Client: The target is Activator of Hsp90 ATPase homologue 1/2-like C-terminal domain-containing protein.

Target sequence: MTDIEIDQFIAREPAAVWRALTEPELLARWWATGDIKPVVGHRFTLDMGSWGQQPCEVLEVEEGRLLSFTFAEGSLDTTITWRLEPEGAGTRLFLRHAGFAADSPALKGMGNGWPALIRRIEPALA

Starting nanobody, numbered sequentially along the chain: DVQLQESGGGLVQAGGSLRLSCAASGSTLSYYPVGWWRQAPGKEREFVARIGLDGTITLADSVKGRFTISIDSAENTLALQMNRLKPEDTAVYYCFAVGLIMYWGQGTQVTVSS

This is the structural model for those sequences.
């Protein structure tokens, strides 16, 4: 298995969850510092602490619904895709983190980390 | 989530040795870049040593030749062997692991007397 696939419910409307994924100030509250923008071709870095600044490039944007970007080019060389669907008054947030090398240690470590990290989104929007 | 717990700190005379250990639970250490930072009273945290995912070891210049870092995969522990200790090595030593975020231990005190 070379992909991480997770979905979680977030008790916030899709527009709010979209802001948490696309606005640097909000992104930093739950994940990492970086100049993310929902613009295809936009290049940015995410500050991964002792791992350093990890290069990213936005691949696909459907405003309010889908954001995909490359993650850690030159290191992990993976792709992160977020997809949002309305669910009642909240959001079903889908994550696909794909392109890990077979038996990658990072696939296992990040697969362990993603569920807890995603749960931080709702408090960050309070 | 990864939980980290340091042990092995204590009081030692200058020139002596200590071996620090960091036990991990909740995940496997070899899935992460791992290492040690230290913080002396009134100072900022200082990098000590790191092992990358590919096994590459990086040591701070101040500890090269004196400190050795290693992982015991069977025990899921990270070790720091500290030799020829100096009073300036006195600090709280923290282990860390790098995932989607940084994971830190609670720290262990090392005191080197002259």
């Amino acid at each position: 298995m070379t992909d991480i696939e997770i979905d979680q419910f977030i008790a916030r409307e899709p527009a709010a969850v979209w802001r948490a994924l696309t606005e640097p100030e909000l992104l930093a509250r739950w994940w990492a510092t970086g100049d993310i923008k929902p613009v295809v071709g936009h290049r940015f870095t995410l500050d991964m602490g002792s791992w350093g600044q990890q290069p990213c490039e936005v691949l696909e944007v459907e405003e309010g619904r889908l954001l995909s970007f490359t993650f850690a080019e030159g290191s992990l060389d993976t792709t992160i895709t977020w997809r949002l669907e309305p669910e009642g008054a909240g959001t079903r947030l889908f994550l696909r983190h794909a392109g890990f090398a077979a038996d990658s240690p990072a696939l296992k470590g990040m697969g362990n980390g993603w569920p807890a990290l995603i749960r931080r989104i709702e408090p960050a929007l309070a | 989530d990864v939980q980290l717990q340091e042990s092995g700190g204590g009081l030692v005379q200058a020139g002596g040795s200590l071996r620090l250990s960091c036990a991990a639970s909740g995940s496997t250490l070899s899935y992460y870049p791992v290492g040690w930072w230290r913080q002396a009273p009134g100072k900022e945290r200082e990098f000590v040593a790191r092992i990358g995912l590919d096994g590459t070891i990086t040591l701070a210049d101040s500890v090269k030749g004196r400190f050795t870092i290693s992982i015991d995969s069977a025990e899921n522990t990270l070790a720091l062997q500290m030799n020829r200790l100096k009073p300036e090595d006195t600090a709280v030593y923290y282990c860390f692991a790098v995932g989607l975020i940084m994971y830190w231990g609670q720290g262990t005190q090392v005191t080197v007397s002259s």

Consultant: Every structure and binding effect here is a computer prediction, not a measurement.

Client: The first trial is Y31F/L100Y. In the binder's CDR1, Y31 rests against target P105, K108 and G109. In CDR3, L100 lies among target M110, G113, W114 and L117, with a backbone hydrogen bond to target W31. Is this pair predicted to gain affinity?

Consultant: No, predicted affinity falls sharply, and the variant has no reliable bound position. Tyrosine may crowd the leucine's site, or the hydroxyl at 31 may matter. The starting design remains the incumbent.

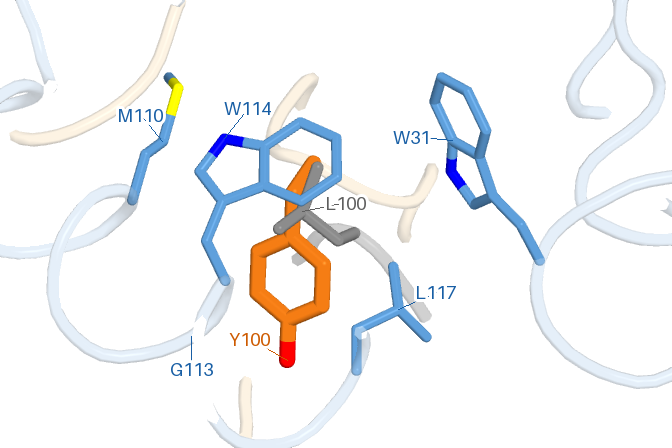
L100Y beside target W31, M110, W114 and L117, with the old side chain gray, the new one orange and target residues blue. Here and below, any dashes link polar atoms that lie close in one sampled model; only those that persist from model to model count as bonds in the text.

Client: Y32F alters a CDR1 tyrosine that touches target G109. Does the variant lose predicted affinity?

Consultant: Yes, it does. F32 still touches G109, so the contacts don't explain the loss, although the missing hydroxyl may contribute. Y32 stays.

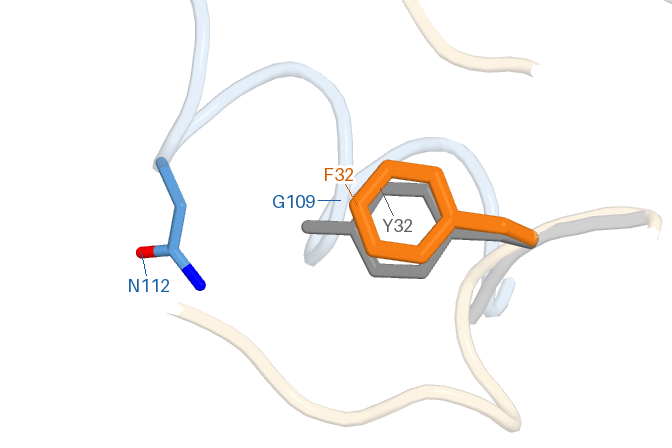
Y32F with target G109 and N112.

Client: In S27L/Y31W, the CDR1 serine only grazes target N112, and the tyrosine covers target P105, K108 and G109. Up, down or flat: modelled binding?

Consultant: Far down, with no trustworthy placement on the target. Both edits add bulk to CDR1, which may no longer fit the helical surface. Neither is kept.

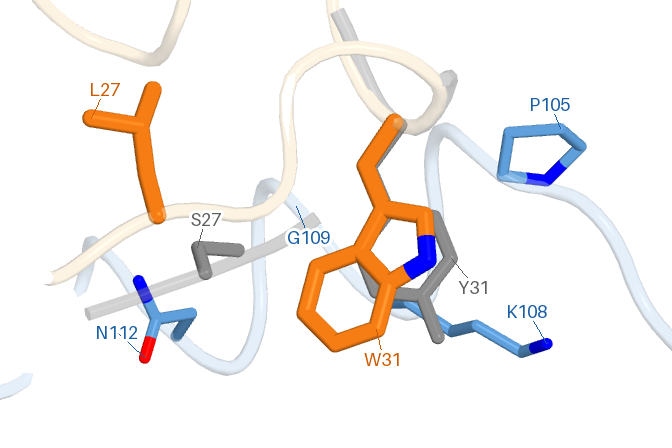
Y31W and S27L with target P105, K108, G109 and N112.

Client: L100H/I101F changes the leucine beside target M110 and W114, and its neighbour, which brushes target W31, L117 and R120. Is a gain in affinity expected?

Consultant: No, a large loss is expected, and the complex is too uncertain to read. Polar histidine may suit that hydrophobic site poorly, but I101F could also be responsible. The incumbent stands.

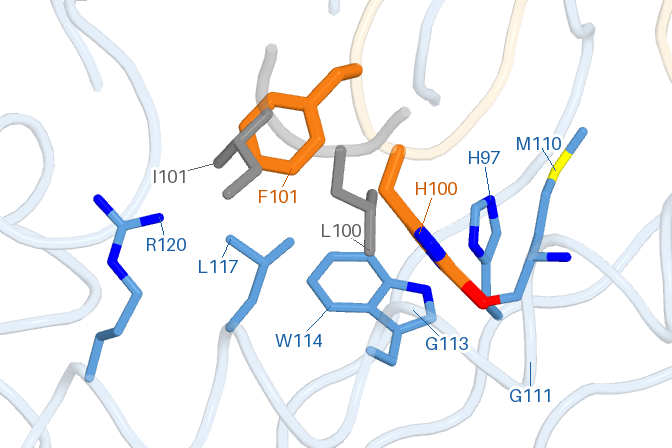
L100H and I101F with target M110, W114, L117 and R120.

Client: Y31I/R50Q replaces the tyrosine over target P105, K108 and G109, and a CDR2 arginine that skims target S50. Does the variant lose computed affinity?

Consultant: Yes, a great deal, and no dependable binding mode emerges. Branched isoleucine may be a poor stand-in for a flat ring, though its effect can't be separated from that of R50Q. Both are discarded.

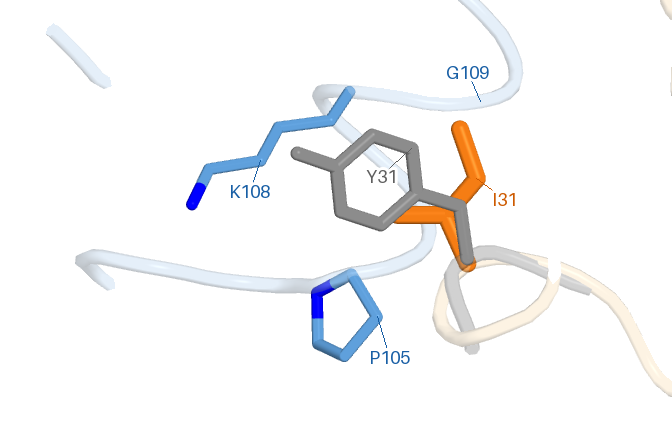
Y31I with target P105, K108 and G109, the variant laid onto the earlier design's pose.

Client: In G26V/L100W, the CDR1 glycine is at the fringe of target N112, and the leucine nestles against target M110, G113, W114 and L117. Is predicted binding up, down or flat?

Consultant: Steeply down, again without a credible bound arrangement. Tryptophan may be too large for the site, and replacing glycine may strain CDR1. Neither edit carries forward.

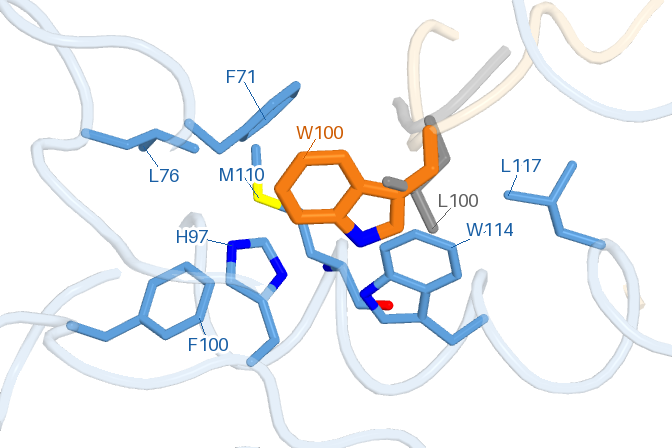
L100W with target F71, L76, M110, W114 and L117.

Client: For T28E/M102Q, T28 in CDR1 has no lasting target contact, while M102 in CDR3 leans on target G49 and S50. Does this pair gain predicted affinity?

Consultant: Yes, predicted affinity improves, making this the incumbent. Q102 keeps those contacts and hydrogen-bonds to target S50, including its backbone, and binder V98 now reaches S50 too. E28 makes no stable contact. An amide pairing with this polar loop is the likely reason, though the trial doesn't isolate it.

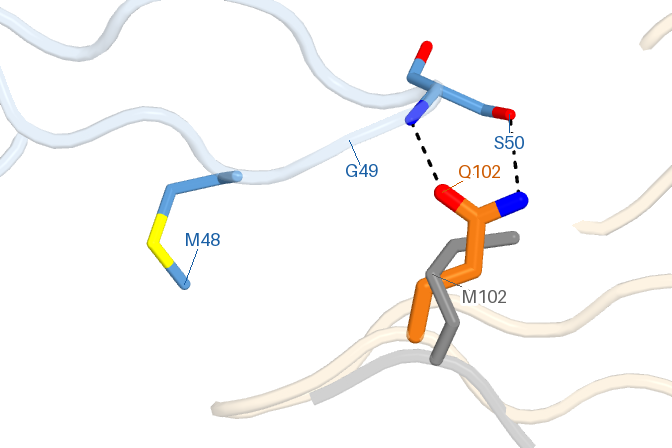
M102Q with target M48, G49 and S50.

Client: L53F changes a CDR2 leucine that only just reaches target L76, P105 and A106. Does the variant lose modelled affinity?

Consultant: No, it gains modelled affinity and becomes the incumbent. F53 settles against target W51, L76, A106 and M110, and binder L100 gains packing against target W31. The larger ring probably fills a hydrophobic hollow that leucine leaves partly empty.

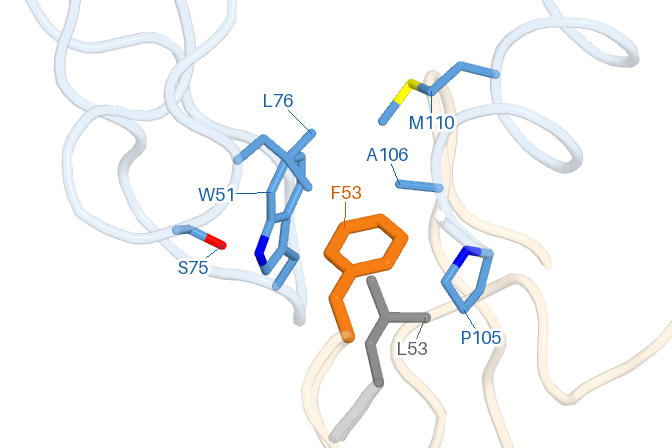
L53F with target W51, L76, A106 and M110.

Client: S30R/P33V is all within CDR1. The serine grazes target P105, and the proline sits against target W51. Up, down or flat: expected binding?

Consultant: Up, and both edits join the incumbent. R30 still only grazes P105 and V33 still meets W51, so the contacts offer no explanation. Removing proline might let the loop relax, but neither edit can take the credit.

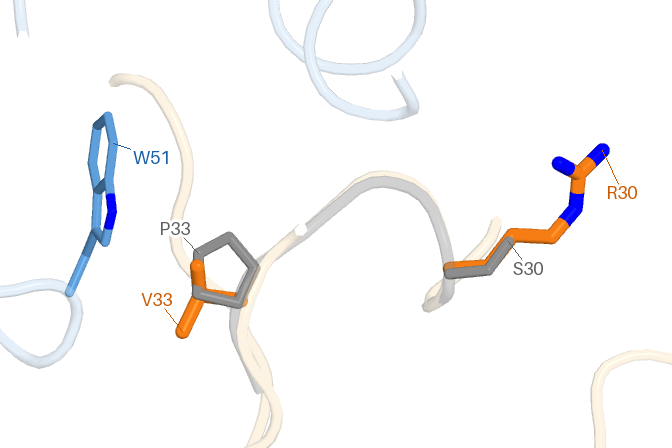
P33V and S30R with target W51.

Client: Y32T replaces the tyrosine against target G109. Is it predicted to be a gain-of-affinity edit?

Consultant: No, predicted affinity is about unchanged, so Y32 stays. T32 loses steady contact with the target. Binder Q102 picks up target G49, while binder I101 lets go of target L117, which it touches in the incumbent. The ring seems dispensable. Threonine keeps a hydroxyl, unlike phenylalanine, but no contact shows that this matters.

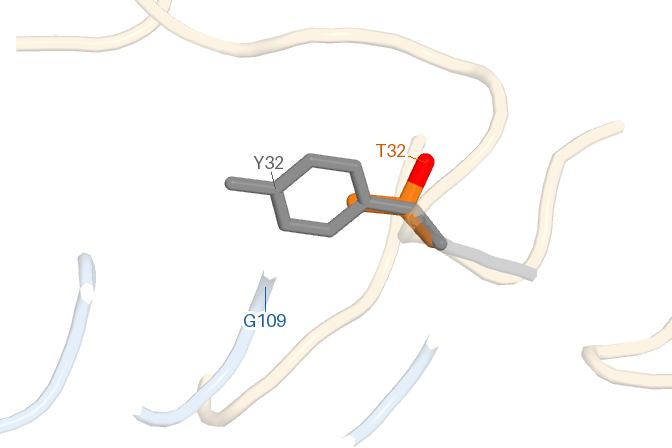
Y32T with target G109.

Client: Y31G/V98I edits the tyrosine on target P105, K108 and G109, and a CDR3 valine on target S50 and W51. Does the variant lose computed affinity?

Consultant: Yes, computed affinity drops, and the pair is set aside. I98 keeps the valine's partners and adds target M48, but G31 merely brushes target P105, A106 and G109. Losing the ring plausibly costs more than any extra packing returns.

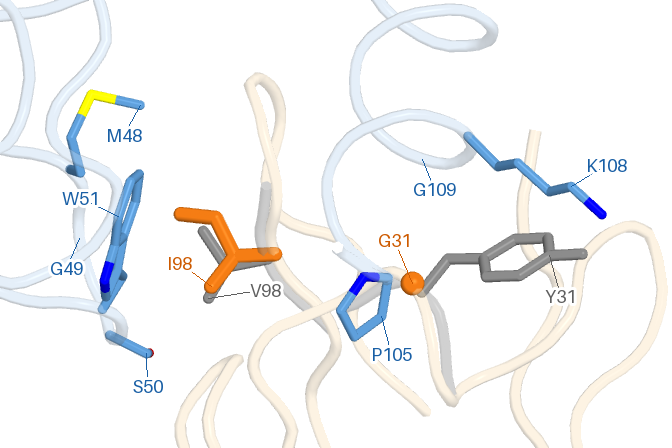
V98I and Y31G with target M48, S50, W51, P105, K108 and G109.

Client: In F96N/G99M, both in CDR3, the phenylalanine rests on target S50 and the glycine lightly touches target M48, W51 and M110. Is predicted binding up, down or flat?

Consultant: Far down, so the incumbent holds. N96 hydrogen-bonds to target S50, and M99 meets target G109 and M110. Binder W37, V98 and Q102 also add contacts with the target's 48–50 stretch. However, binder Q102 loses its hydrogen bonds to S50, and binder Y32 leaves G109. A side chain at 99 may push the loop out of position, or the ring at 96 may be missed.

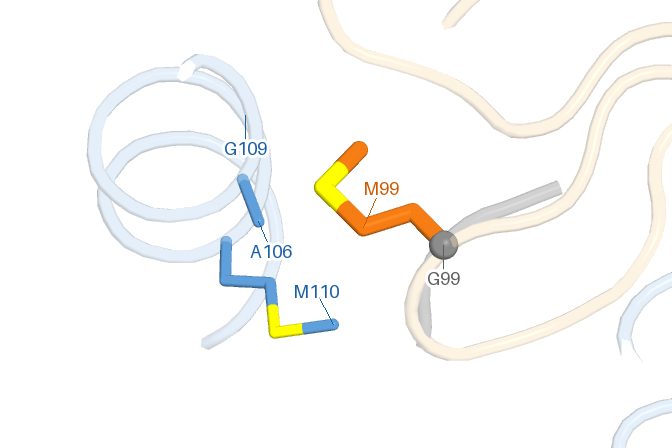
G99M with target A106, G109 and M110.

Client: Y31T/F96L removes the rings that touch target P105, K108 and G109 and target S50, respectively. Is a gain in affinity expected?

Consultant: No, expected affinity falls, and neither edit is kept. T31 holds only K108. L96 still touches S50, joined by binder W37, but binder Q102 loses its packing there and Y32 leaves G109. Binder E28 forms a salt bridge with target K108, while binder R30 comes close to that same positive charge. Reduced cover of the helix may be the main cost.

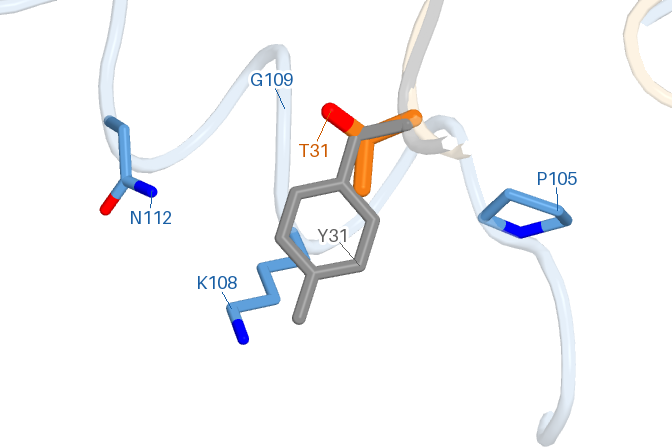
Y31T with target P105, K108, G109 and N112.

Client: R50Y replaces the binder arginine that, in the incumbent, hydrogen-bonds to the backbone of target S50. Does the variant lose predicted affinity?

Consultant: No, predicted affinity is roughly preserved, though R50 stays. Y50 hardly reaches target S50, binder V98 slips off that serine, and I101 leaves target L117. The arginine's bond appears optional, perhaps because binder Q102 also holds the loop.

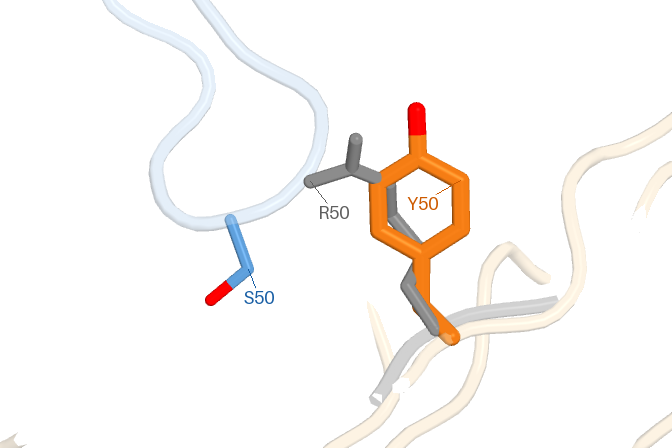
R50Y with target S50.

Client: Y32F/F53S alters the tyrosine at target G109 and the phenylalanine among target W51, L76, A106 and M110. Up, down or flat: modelled binding?

Consultant: Down, leaving the incumbent in place. S53 only skims target P105 and A106, and F32 has no stable contact. Binder W37 gains target S50, while I101 loses target L117. Emptying the hydrophobic hollow probably hurts, but Y32F alone is also unfavorable in the earlier design.

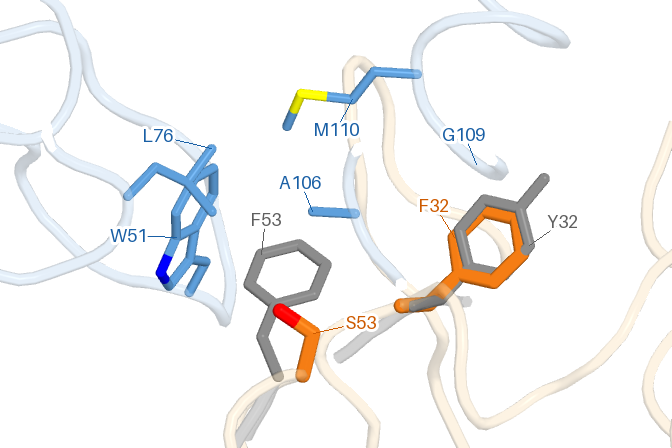
F53S and Y32F with target W51, L76, A106, G109 and M110.

Client: I101D/Q102Y changes the isoleucine against target L117 and the glutamine hydrogen-bonded to target S50. Is this pair predicted to gain affinity?

Consultant: No, it greatly reduces predicted affinity and is dropped. D101 forms a salt bridge with target R120, but Y102 scarcely meets S50, and binder L100 loses target L117. The new charge pair seems poor compensation for the lost hydrogen bonds and hydrophobic packing.

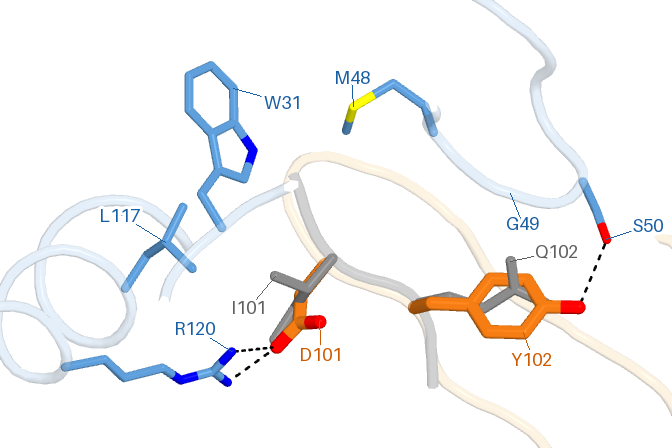
Q102Y and I101D with target G49, S50, L117 and R120.

Client: V34T edits a CDR1 valine with no consistent target contact. Does the variant lose computed affinity?

Consultant: No, computed affinity is about the same. T34 also stays clear of the target, and its similar shape probably disturbs little. The incumbent keeps V34.

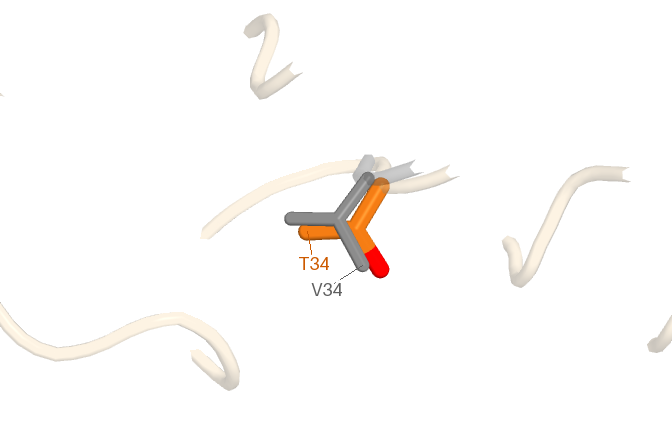
V34T, with no target residue close enough to be drawn.

Client: L100F/I101W enlarges the leucine that touches target W31, M110, G113, W114 and L117, and the isoleucine beside target L117. Is expected binding up, down or flat?

Consultant: Far down, so neither edit is adopted. F100 touches the same residues plus target M48, and W101 extends to target R120. Yet the backbone hydrogen bond to target W31 disappears, and binder Y31 loses target G109. The added bulk may lever the binder out of its seat despite the wider contact.

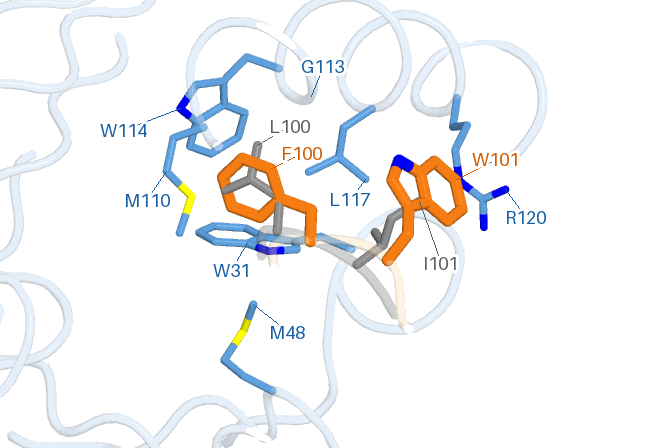
L100F and I101W with target W31, M48, M110, W114, L117 and R120.

Client: Q102L replaces the glutamine that lies against target S50 and hydrogen-bonds to it. Is it predicted to be a gain-of-affinity edit?

Consultant: No, predicted affinity declines, and Q102 stays. L102 makes only glancing contact with target S50. Binder R50 also loses its hydrogen bond to that serine, and L100 loses target L117. Leucine's side chain cannot hydrogen-bond, so this lone edit supports the idea that the amide steadies the interface.

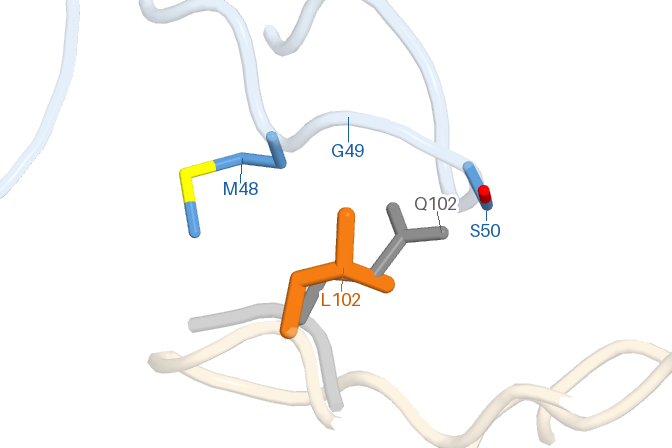
Q102L with target M48, G49 and S50.

Client: Which design is best overall?

Consultant: The incumbent, carrying T28E/S30R/P33V/L53F/M102Q. Its predicted binding is far better than the starting design's, and its interface is modelled with confidence.

Final sequence: DVQLQESGGGLVQAGGSLRLSCAASGSELRYYVVGWWRQAPGKEREFVARIGFDGTITLADSVKGRFTISIDSAENTLALQMNRLKPEDTAVYYCFAVGLIQYWGQGTQVTVSS

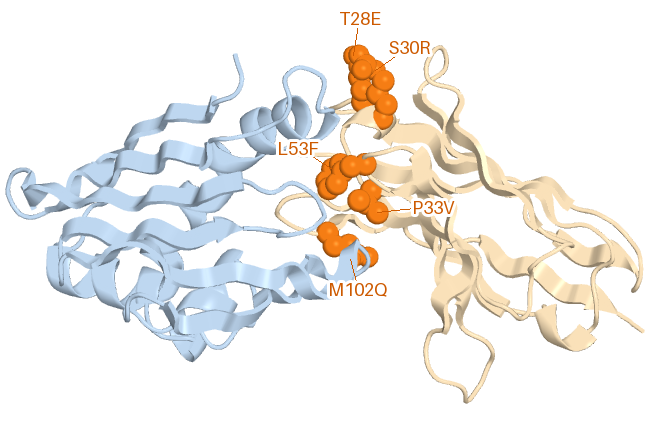
The whole final complex, with the target pale blue, the binder pale orange and side chains that differ from the start as orange spheres.

Client: What does this target want from a binder?

Consultant: The predictions favor well-fitted hydrophobic side chains alongside a polar grip on the loop at target S50. The clearest single-edit evidence supports phenylalanine at binder 53, filling the space by target W51, L76, A106 and M110, and glutamine at binder 102, hydrogen-bonding to S50. Binder W37, R50, F96 and V98 also surround that serine, while V33 and V98 touch target W51.

They also favor keeping binder L100 against target M110, G113, W114 and L117, with its backbone bond to target W31 and with I101 beside it. Likewise, they favor binder Y31 over target P105, K108 and G109. Every variant at 31, 100 or 101 loses predicted affinity, although each carries a second edit. Threonine at binder 32 or 34 and tyrosine at 50 are tolerated without benefit.

The predictions argue against rings at binder 100, small side chains at 31 or 53, phenylalanine at 32, and giving up the amide at 102. They also disfavor extra contacts or salt bridges that come at the expense of the existing hydrogen bonds and close packing.